# Nanobody mutations against a molybdopterin synthase sulfur carrier subunit

The target is the molybdopterin synthase sulfur carrier subunit from Thermoprotei.

Target sequence: MKITILFFATLRDKFGKEKTVKLNRNSTRLIEVISKVDGLKEEIVEGGSIKKMYKILVNGINVEFLDKLDTLVRDGDEICIFPPAGGG

Starting nanobody, numbered sequentially along the chain: EVQLVESGGGLVEAGGSLRLSCVASGLTSSLLFIAWFRQVPGQEREFVSHILLLGRKAYYADSVKGRFTISRDNAKNAMYLQMNELKPDDTAVYYCAAATSLDVYPRRPSFADFWGQGTQVTVSS

Co-folded model of the target and the binder:
């Protein structure tokens, strides 16, 4: 499967505008996709949870309305990641 | 403040097509989501489609996938809903809705900070 991650604001400086994650699977958990991008897990995850004030949207839906880091993702899904407001 | 104005509704025979427009005005740079909902009298507003304006993809209710398509004209602050292969069950008032927060569930009417007036779509058999 192929997942697209879009980065915004200050995250673009660290990760660029987008990353593509390719996995030889039909579906996986969001945390597994995050773990495939060097430095991303350390940036946005702490103690098994999304760091305070970061927003992660899977297909335009904030994962706080889904299963958070356990949210299932599939081929062609789009993940948008926003850093804390005011920090850019 | 944001104002949303829908247009393009009308009467069409089953199998026909219509194109709805949603034009936004006011403080439109604050918008993060735009969605279409529809309502049949006596029922709650039903999700049709949504888009995260910073993303690249639009998302659709299963009942309209493959028949409805969103497009945008950023210069006009307009979003269009192309509705093809219309069925009598698509008869409803169609509303454009928008939100300024990422902390919303855009498939529920409660997500919206702003609503348009609605435009009637009637599909005859």
């Amino acid at each position: 499967m192929k997942i697209t991650i879009l980065f915004f604001a200050t995250l673009r400086d660290k990760f660029g505008k987008e990353k593509t994650v390719k996995l030889n699977r039909n579906s996986t958990r969001l945390i597994e996709v995050i773990s495939k991008v060097d430095g991303l897990k350390e940036e946005i995850v702490e103690g098994g949870s999304i760091k305070k004030m970061y927003k992660i949207l899977v297909n335009g839906i904030n994962v706080e309305f889904l299963d958070k880091l356990d949210t299932l993702v599939r081929d062609g899904d789009e993940i948008c990641i926003f850093p804390p407001a005011g920090g850019g | 403040e944001v104002q949303l104005v829908e247009s393009g509704g009308g009467l069409v025979e089953a199998g026909g097509s219509l194109r709805l427009s949603c034009v936004a005005s006011g403080l439109t740079s604050s918008l993060l989501f735009i969605a279409w909902f529809r309502q049949v009298p006596g029922q709650e507003r039903e999700f049709v489609s949504h888009i995260l304006l910073l993303g690249r993809k639009a998302y659709y209710a299963d009942s309209v996938k493959g028949r409805f398509t969103i497009s945008r004209d950023n210069a006009k602050n307009a979003m269009y809903l192309q509705m093809n292969e219309l069925k009598p069950d698509d008869t409803a008032v169609y509303y454009c809705a928008a939100a300024t927060s990422l902390d919303v569930y855009p498939r529920r009417p409660s997500f919206a900070d702003f609503w348009g007036q609605g435009t009637q779509v009637t599909v005859s058999s």

All structures and binding outcomes here are computed, and none has been tested experimentally.

## Valine 104 to proline

Would you keep or drop the variant changing the starting binder's valine 104 to proline?

Prediction: Drop it; binding suffers badly. Val104, in CDR3, only grazes the target's Phe65, yet the proline variant has no reliable binding pose. Proline restricts the backbone and removes its amide hydrogen, so it may distort the loop.

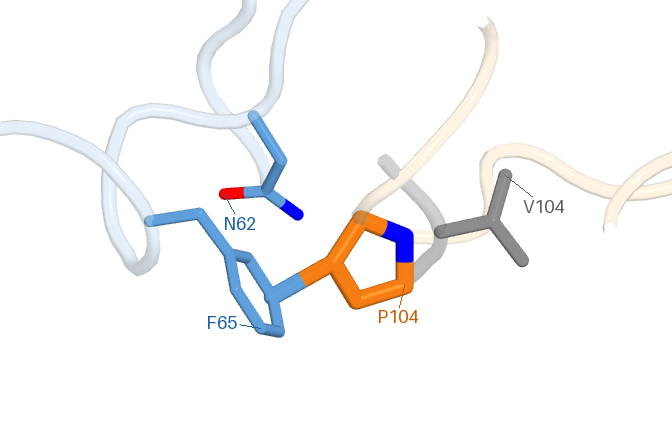
Valine 104 to proline near target Asn62 and Phe65, with the old side chain gray, the new one orange and target residues blue. Dashes in these pictures mark polar contacts in a single prediction; the text goes by what most predictions agree on, which may be fewer bonds.

## Histidine 50 to threonine, glycine 55 to leucine, proline 106 to asparagine

Do these three mutations raise, lower or preserve binding?

Prediction: They lower it sharply. In CDR2, His50 brushes target Asn59, Gly60 and Ile61, while Gly55 skims target Leu6, Glu78 and Cys80. Pro106 in CDR3 rests against target Ile61. No convincing complex emerges, perhaps because losing both glycine and proline reshapes the loops.

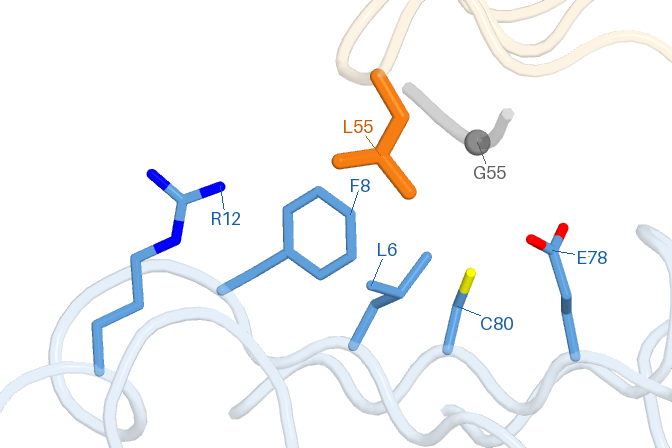
Glycine 55 to leucine, with target Leu6, Phe8, Arg12, Glu78 and Cys80.

## Leucine 102 to methionine, aspartate 103 to leucine, tyrosine 105 to phenylalanine

How would you characterize binding after these CDR3 mutations?

Prediction: Severely impaired, with no dependable pose. Leu102 lies against target Lys55 and Phe82, and Tyr105 against target Ile61 and Phe65. Asp103 forms a salt bridge with target Lys55 and a hydrogen bond with target Asn62. Leucine's side chain can do neither, a plausible cost that this variant does not isolate.

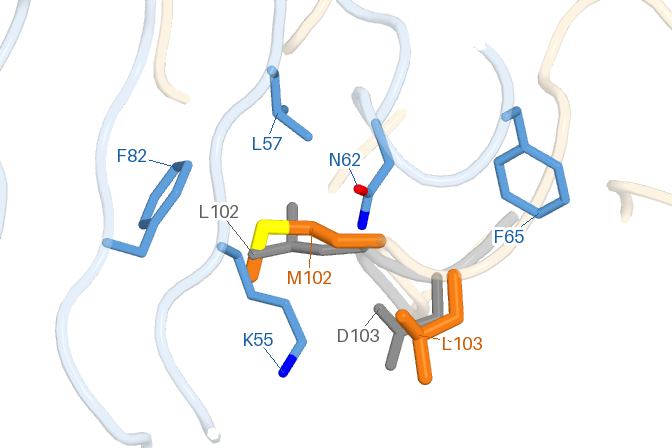
Leucine 102 to methionine and aspartate 103 to leucine, with target Lys55, Leu57, Asn62, Phe65 and Phe82.

## Leucine 52 to isoleucine

Does changing leucine 52 to isoleucine give a worse binder than the working design?

Prediction: Yes, far worse. Leu52 in CDR2 nestles against target Leu57 and Cys80, whereas the variant has no credible placement. Isoleucine is similarly hydrophobic but branches nearer the backbone, suggesting that shape matters here.

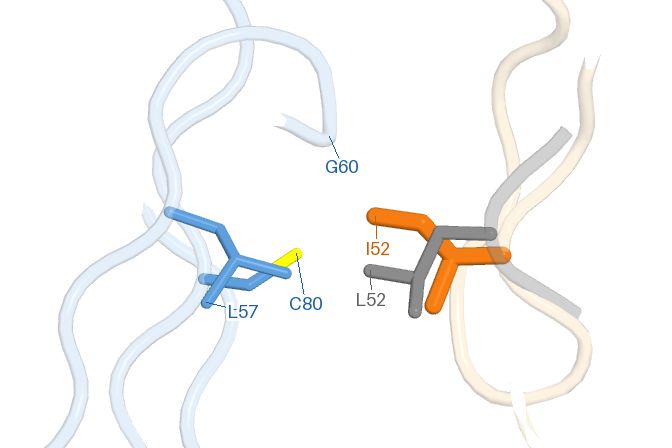
Leucine 52 to isoleucine, with target Leu57, Gly60 and Cys80.

## Glycine 55 to valine, proline 106 to serine

Would you tag this double variant better, worse or tied?

Prediction: Much worse, with no trustworthy pose. The mutations add bulk where Gly55 passes target Leu6, Glu78 and Cys80, and remove the proline ring from beside target Ile61. Either could be responsible.

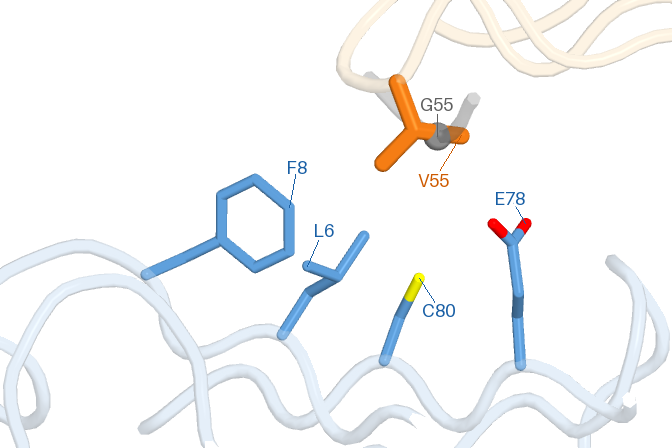
Glycine 55 to valine, with target Leu6, Phe8, Glu78 and Cys80.

## Tyrosine 105 to asparagine

Is tyrosine 105 to asparagine worth keeping?

Prediction: Either way; binding hardly shifts. Asn105 touches target Ile61 and Phe65 just as tyrosine does, so the aromatic ring appears dispensable. Elsewhere, binder His50 gains a hydrogen bond to the target's Asn59 backbone, binder Tyr59 gains one to target Glu78, and Pro106 meets target Gly60. With no clear advantage, the starting nanobody remains the working design.

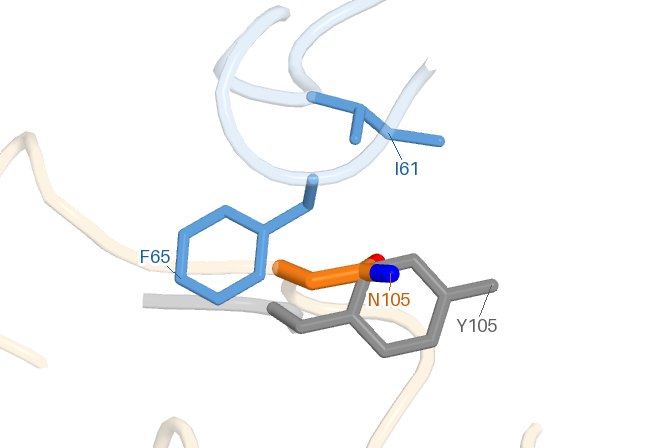
Tyrosine 105 to asparagine, with target Ile61 and Phe65.

## Proline 106 to phenylalanine

Does proline 106 to phenylalanine raise, lower or preserve binding?

Prediction: It lowers it greatly. Pro106 sits against target Ile61, and replacing it alone leaves no reliable complex. The asparagine and serine variants also lack this ring, so its compact shape or backbone constraint may be important.

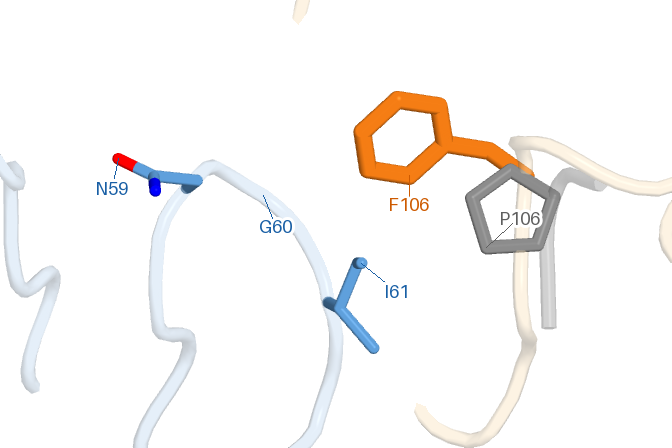
Proline 106 to phenylalanine, with target Asn59, Gly60 and Ile61.

## Leucine 52 to aspartate, leucine 102 to serine, tyrosine 105 to alanine

What is the binding outcome of these three mutations?

Prediction: Heavily impaired, without a convincing pose. Aspartate brings a charge toward target Leu57 and Cys80, serine offers little surface to target Lys55 and Phe82, and alanine has less reach toward target Ile61 and Phe65. Lost nonpolar contact is a likely, though unassigned, cause.

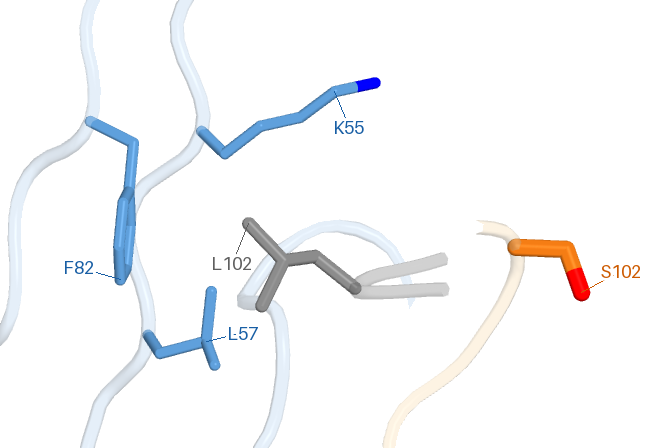
Leucine 102 to serine, with the variant overlaid on the earlier design's pose beside target Lys55, Leu57 and Phe82.

## Arginine 56 to glutamate, tyrosine 105 to methionine

Is this variant a worse binder than the working design?

Prediction: Yes, much worse, and its placement is uncertain. Arg56 in CDR2 touches target Leu6, forms a salt bridge with target Glu18 and hydrogen-bonds through its backbone to target Glu78. Glutamate may be repelled by these acidic neighbors, although methionine beside target Ile61 and Phe65 could also contribute.

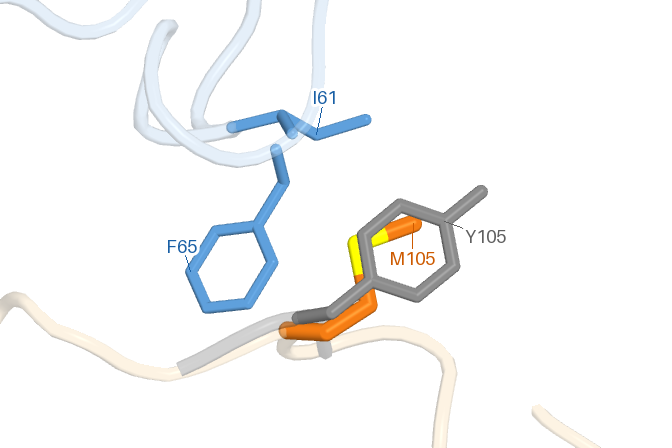
Tyrosine 105 to methionine, with target Ile61 and Phe65.

## Leucine 54 to phenylalanine, valine 104 to tyrosine

Is this pair of mutations better, worse or a tie?

Prediction: Far worse. Leu54 in CDR2 fits against target Phe8 and Phe82, while Val104 lightly touches target Phe65. Adding aromatic rings yields no credible pose, possibly through crowding at either site.

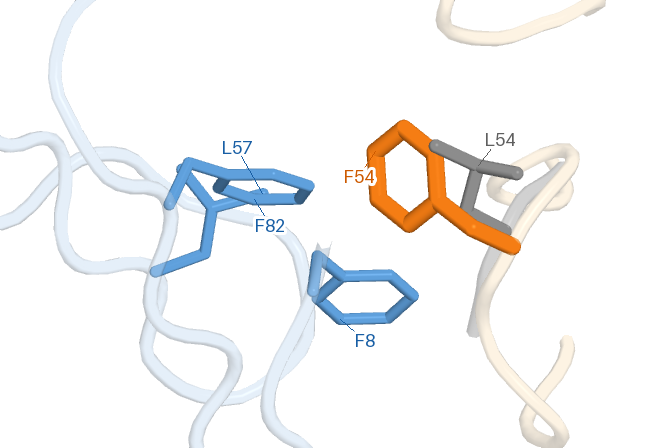
Leucine 54 to phenylalanine, with target Phe8, Leu57 and Phe82.

## Leucine 52 to asparagine

Would you keep or drop leucine 52 to asparagine?

Prediction: Keep it; binding improves. The binder shifts, and position 52 leaves target Leu57 and Cys80 to lie against target Asn59 and Glu78, hydrogen-bonding to the former. The backbones of binder Leu53 and Leu54 gain hydrogen bonds to target Glu78. Leu54 also trades target Phe8 and Phe82 for Leu6, which binder Arg56 releases.

The neutral amide seems to suit this more polar setting, with the new bonds offsetting lost packing. This becomes the working design.

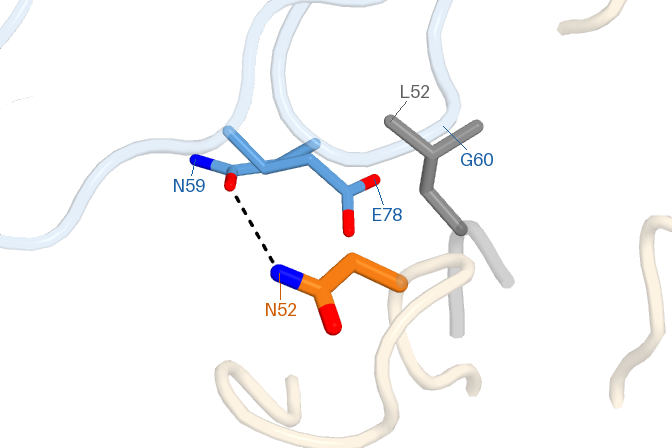
Leucine 52 to asparagine, with the old binder overlaid on the new pose beside target Asn59, Gly60 and Glu78.

## Phenylalanine 33 to histidine

Does phenylalanine 33 to histidine raise, lower or preserve binding?

Prediction: It lowers it steeply. Phe33 in CDR1 covers target Leu57 and Gly60, which the smaller, more polar histidine only skims. With Asn52 turned elsewhere, this design may depend on Phe33 to cover that patch.

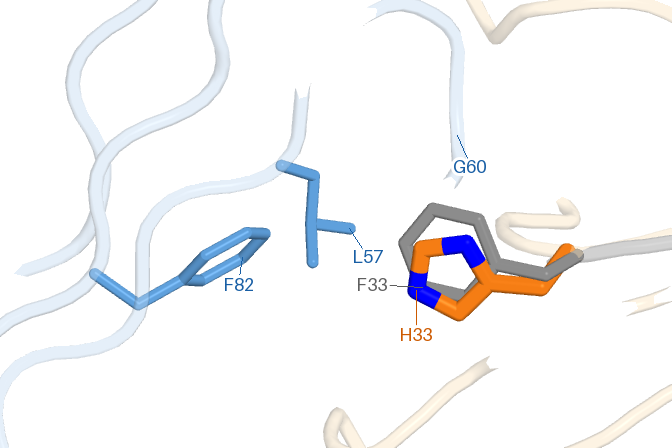
Phenylalanine 33 to histidine, with target Leu57, Gly60 and Phe82.

## Leucine 31 to phenylalanine, asparagine 52 to aspartate, leucine 102 to phenylalanine

How would you describe this variant's binding?

Prediction: Greatly impaired, with no dependable pose. Leu31 in CDR1 and Leu102 both touch target Phe82, so larger rings might compete for room. Aspartate at 52 also puts a negative charge near target Glu78. These effects cannot be separated.

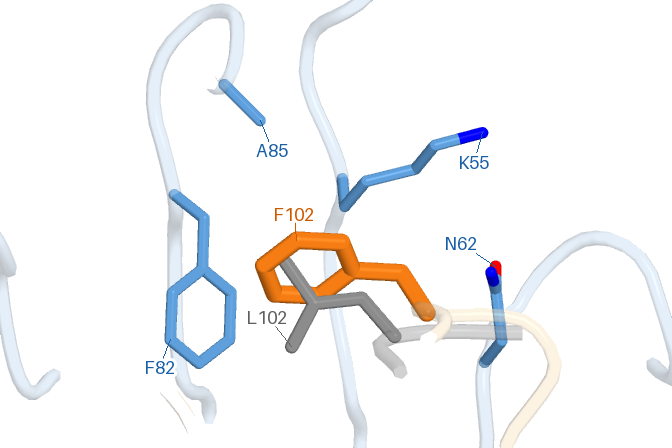
Leucine 102 to phenylalanine, with target Lys55, Asn62, Phe82 and Ala85.

## Phenylalanine 33 to histidine, asparagine 52 to phenylalanine, arginine 56 to asparagine

Does this combination bind worse than the working design?

Prediction: No, it binds better, and all three mutations carry forward. The pose shifts again. Position 52 leaves target Asn59 and Glu78, and its new ring spans target Leu57, Gly60, Cys80 and Phe82. Asn56 makes a backbone hydrogen bond to target Glu78, whereas Arg56 only grazes target Thr4 in the preceding pose.

Binder Leu54 returns from target Leu6 to Phe8 and Phe82, and binder Lys57 hydrogen-bonds to the target's Gly76 backbone. The bonds from Leu53 and Leu54 to target Glu78 disappear. His33 again makes only light contact with target Leu57 and Gly60, but Phe52 may now compensate. The gain belongs to the combination.

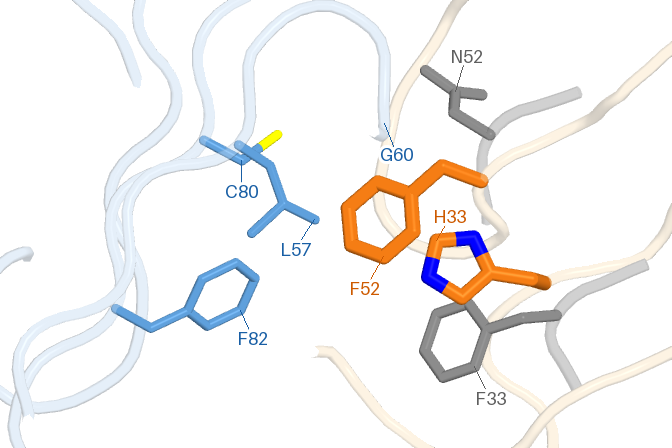
Asparagine 52 to phenylalanine and phenylalanine 33 to histidine, with the old binder overlaid on the new pose beside target Leu57, Gly60, Cys80 and Phe82.

## Leucine 53 to isoleucine, tyrosine 105 to asparagine

Which tag fits this variant: better, worse or tie?

Prediction: Better, and both mutations join the working design. Neither residue at CDR2 position 53 touches the target consistently, and Asn105 preserves the contacts with target Ile61 and Phe65. Binder Val104 gains a backbone-to-backbone hydrogen bond with target Asn62, which may help. Asn105 alone is a tie in the starting design, so neither mutation can claim the credit.

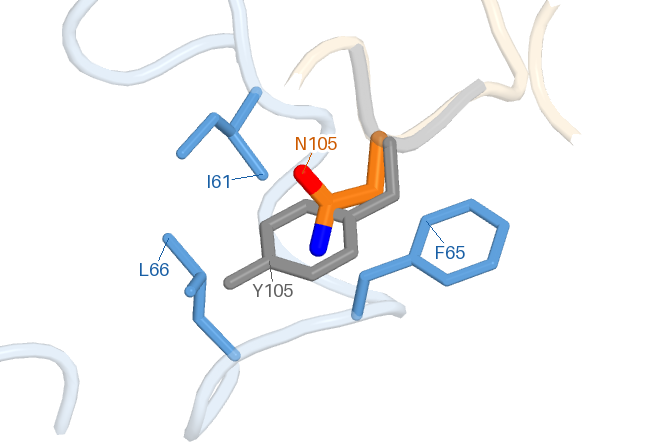
Tyrosine 105 to asparagine, with target Ile61, Phe65 and Leu66.

## Phenylalanine 52 to leucine, valine 104 to threonine

Would you keep these two mutations or drop them?

Prediction: Drop them; binding suffers. Leu52 retains target Leu57 and Cys80 but no longer reaches Gly60 or Phe82. Thr104 preserves the backbone bond with target Asn62. Reduced coverage at 52 is the likelier cause, though threonine is not tested separately.

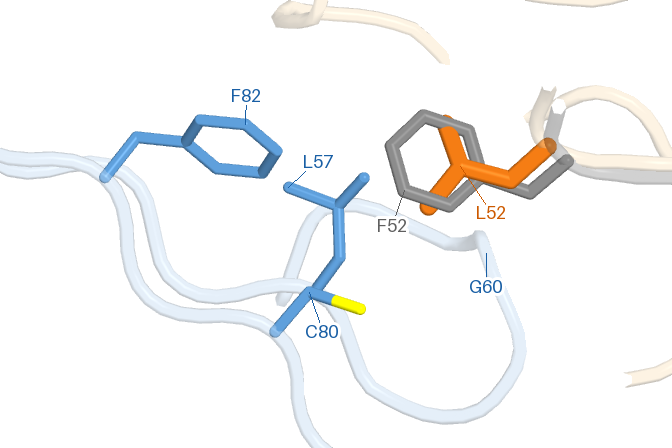
Phenylalanine 52 to leucine, with target Leu57, Gly60, Cys80 and Phe82.

## What the predictions favor

The best design carries His33, Phe52, Ile53, Asn56 and Asn105. It has a confidently modeled interface and is predicted to bind far better than the starting nanobody.

Final sequence: EVQLVESGGGLVEAGGSLRLSCVASGLTSSLLHIAWFRQVPGQEREFVSHIFILGNKAYYADSVKGRFTISRDNAKNAMYLQMNELKPDDTAVYYCAAATSLDVNPRRPSFADFWGQGTQVTVSS

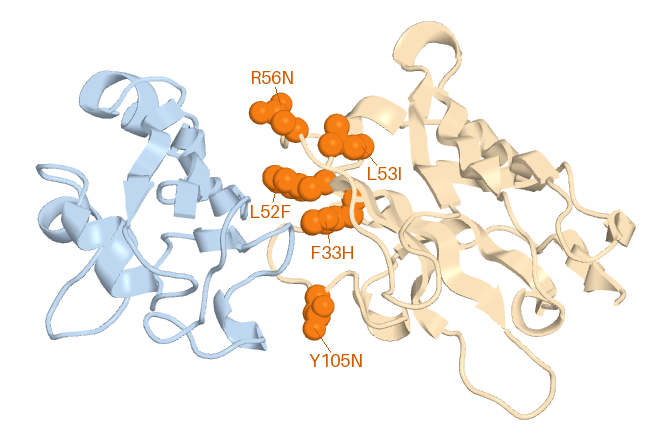
The final complex, with the target pale blue, the binder pale orange and side chains that differ from the start as orange spheres.

The predictions favor nonpolar coverage of the target's strands: binder Phe52 over Leu57, Cys80 and Phe82, binder Leu54 against Phe8 and Phe82, and binder Leu102 against Lys55, Leu57 and Phe82. Asparagine offers an alternative at 52, in a shifted pose that retains Phe33.

Around this patch, the favored design pairs acidic Asp103 with target Lys55 and Asn62. The binder's backbone hydrogen-bonds to target Glu78 at position 56 and to target Asn62 at 102 and 104. Binder Lys57 and Arg107 bond to the backbones of target Gly76 and Asn59, respectively. Pro106 fits against target Gly60 and Ile61, while 105 needs no aromatic ring.

The predictions argue against isoleucine at 52, proline at 104, phenylalanine at 106, and histidine at 33 alongside Asn52. Acidic residues at 52 or 56, added bulk at 54 or 55, and replacements for Leu102 or Asp103 also look unfavorable, though that evidence comes only from combined mutations.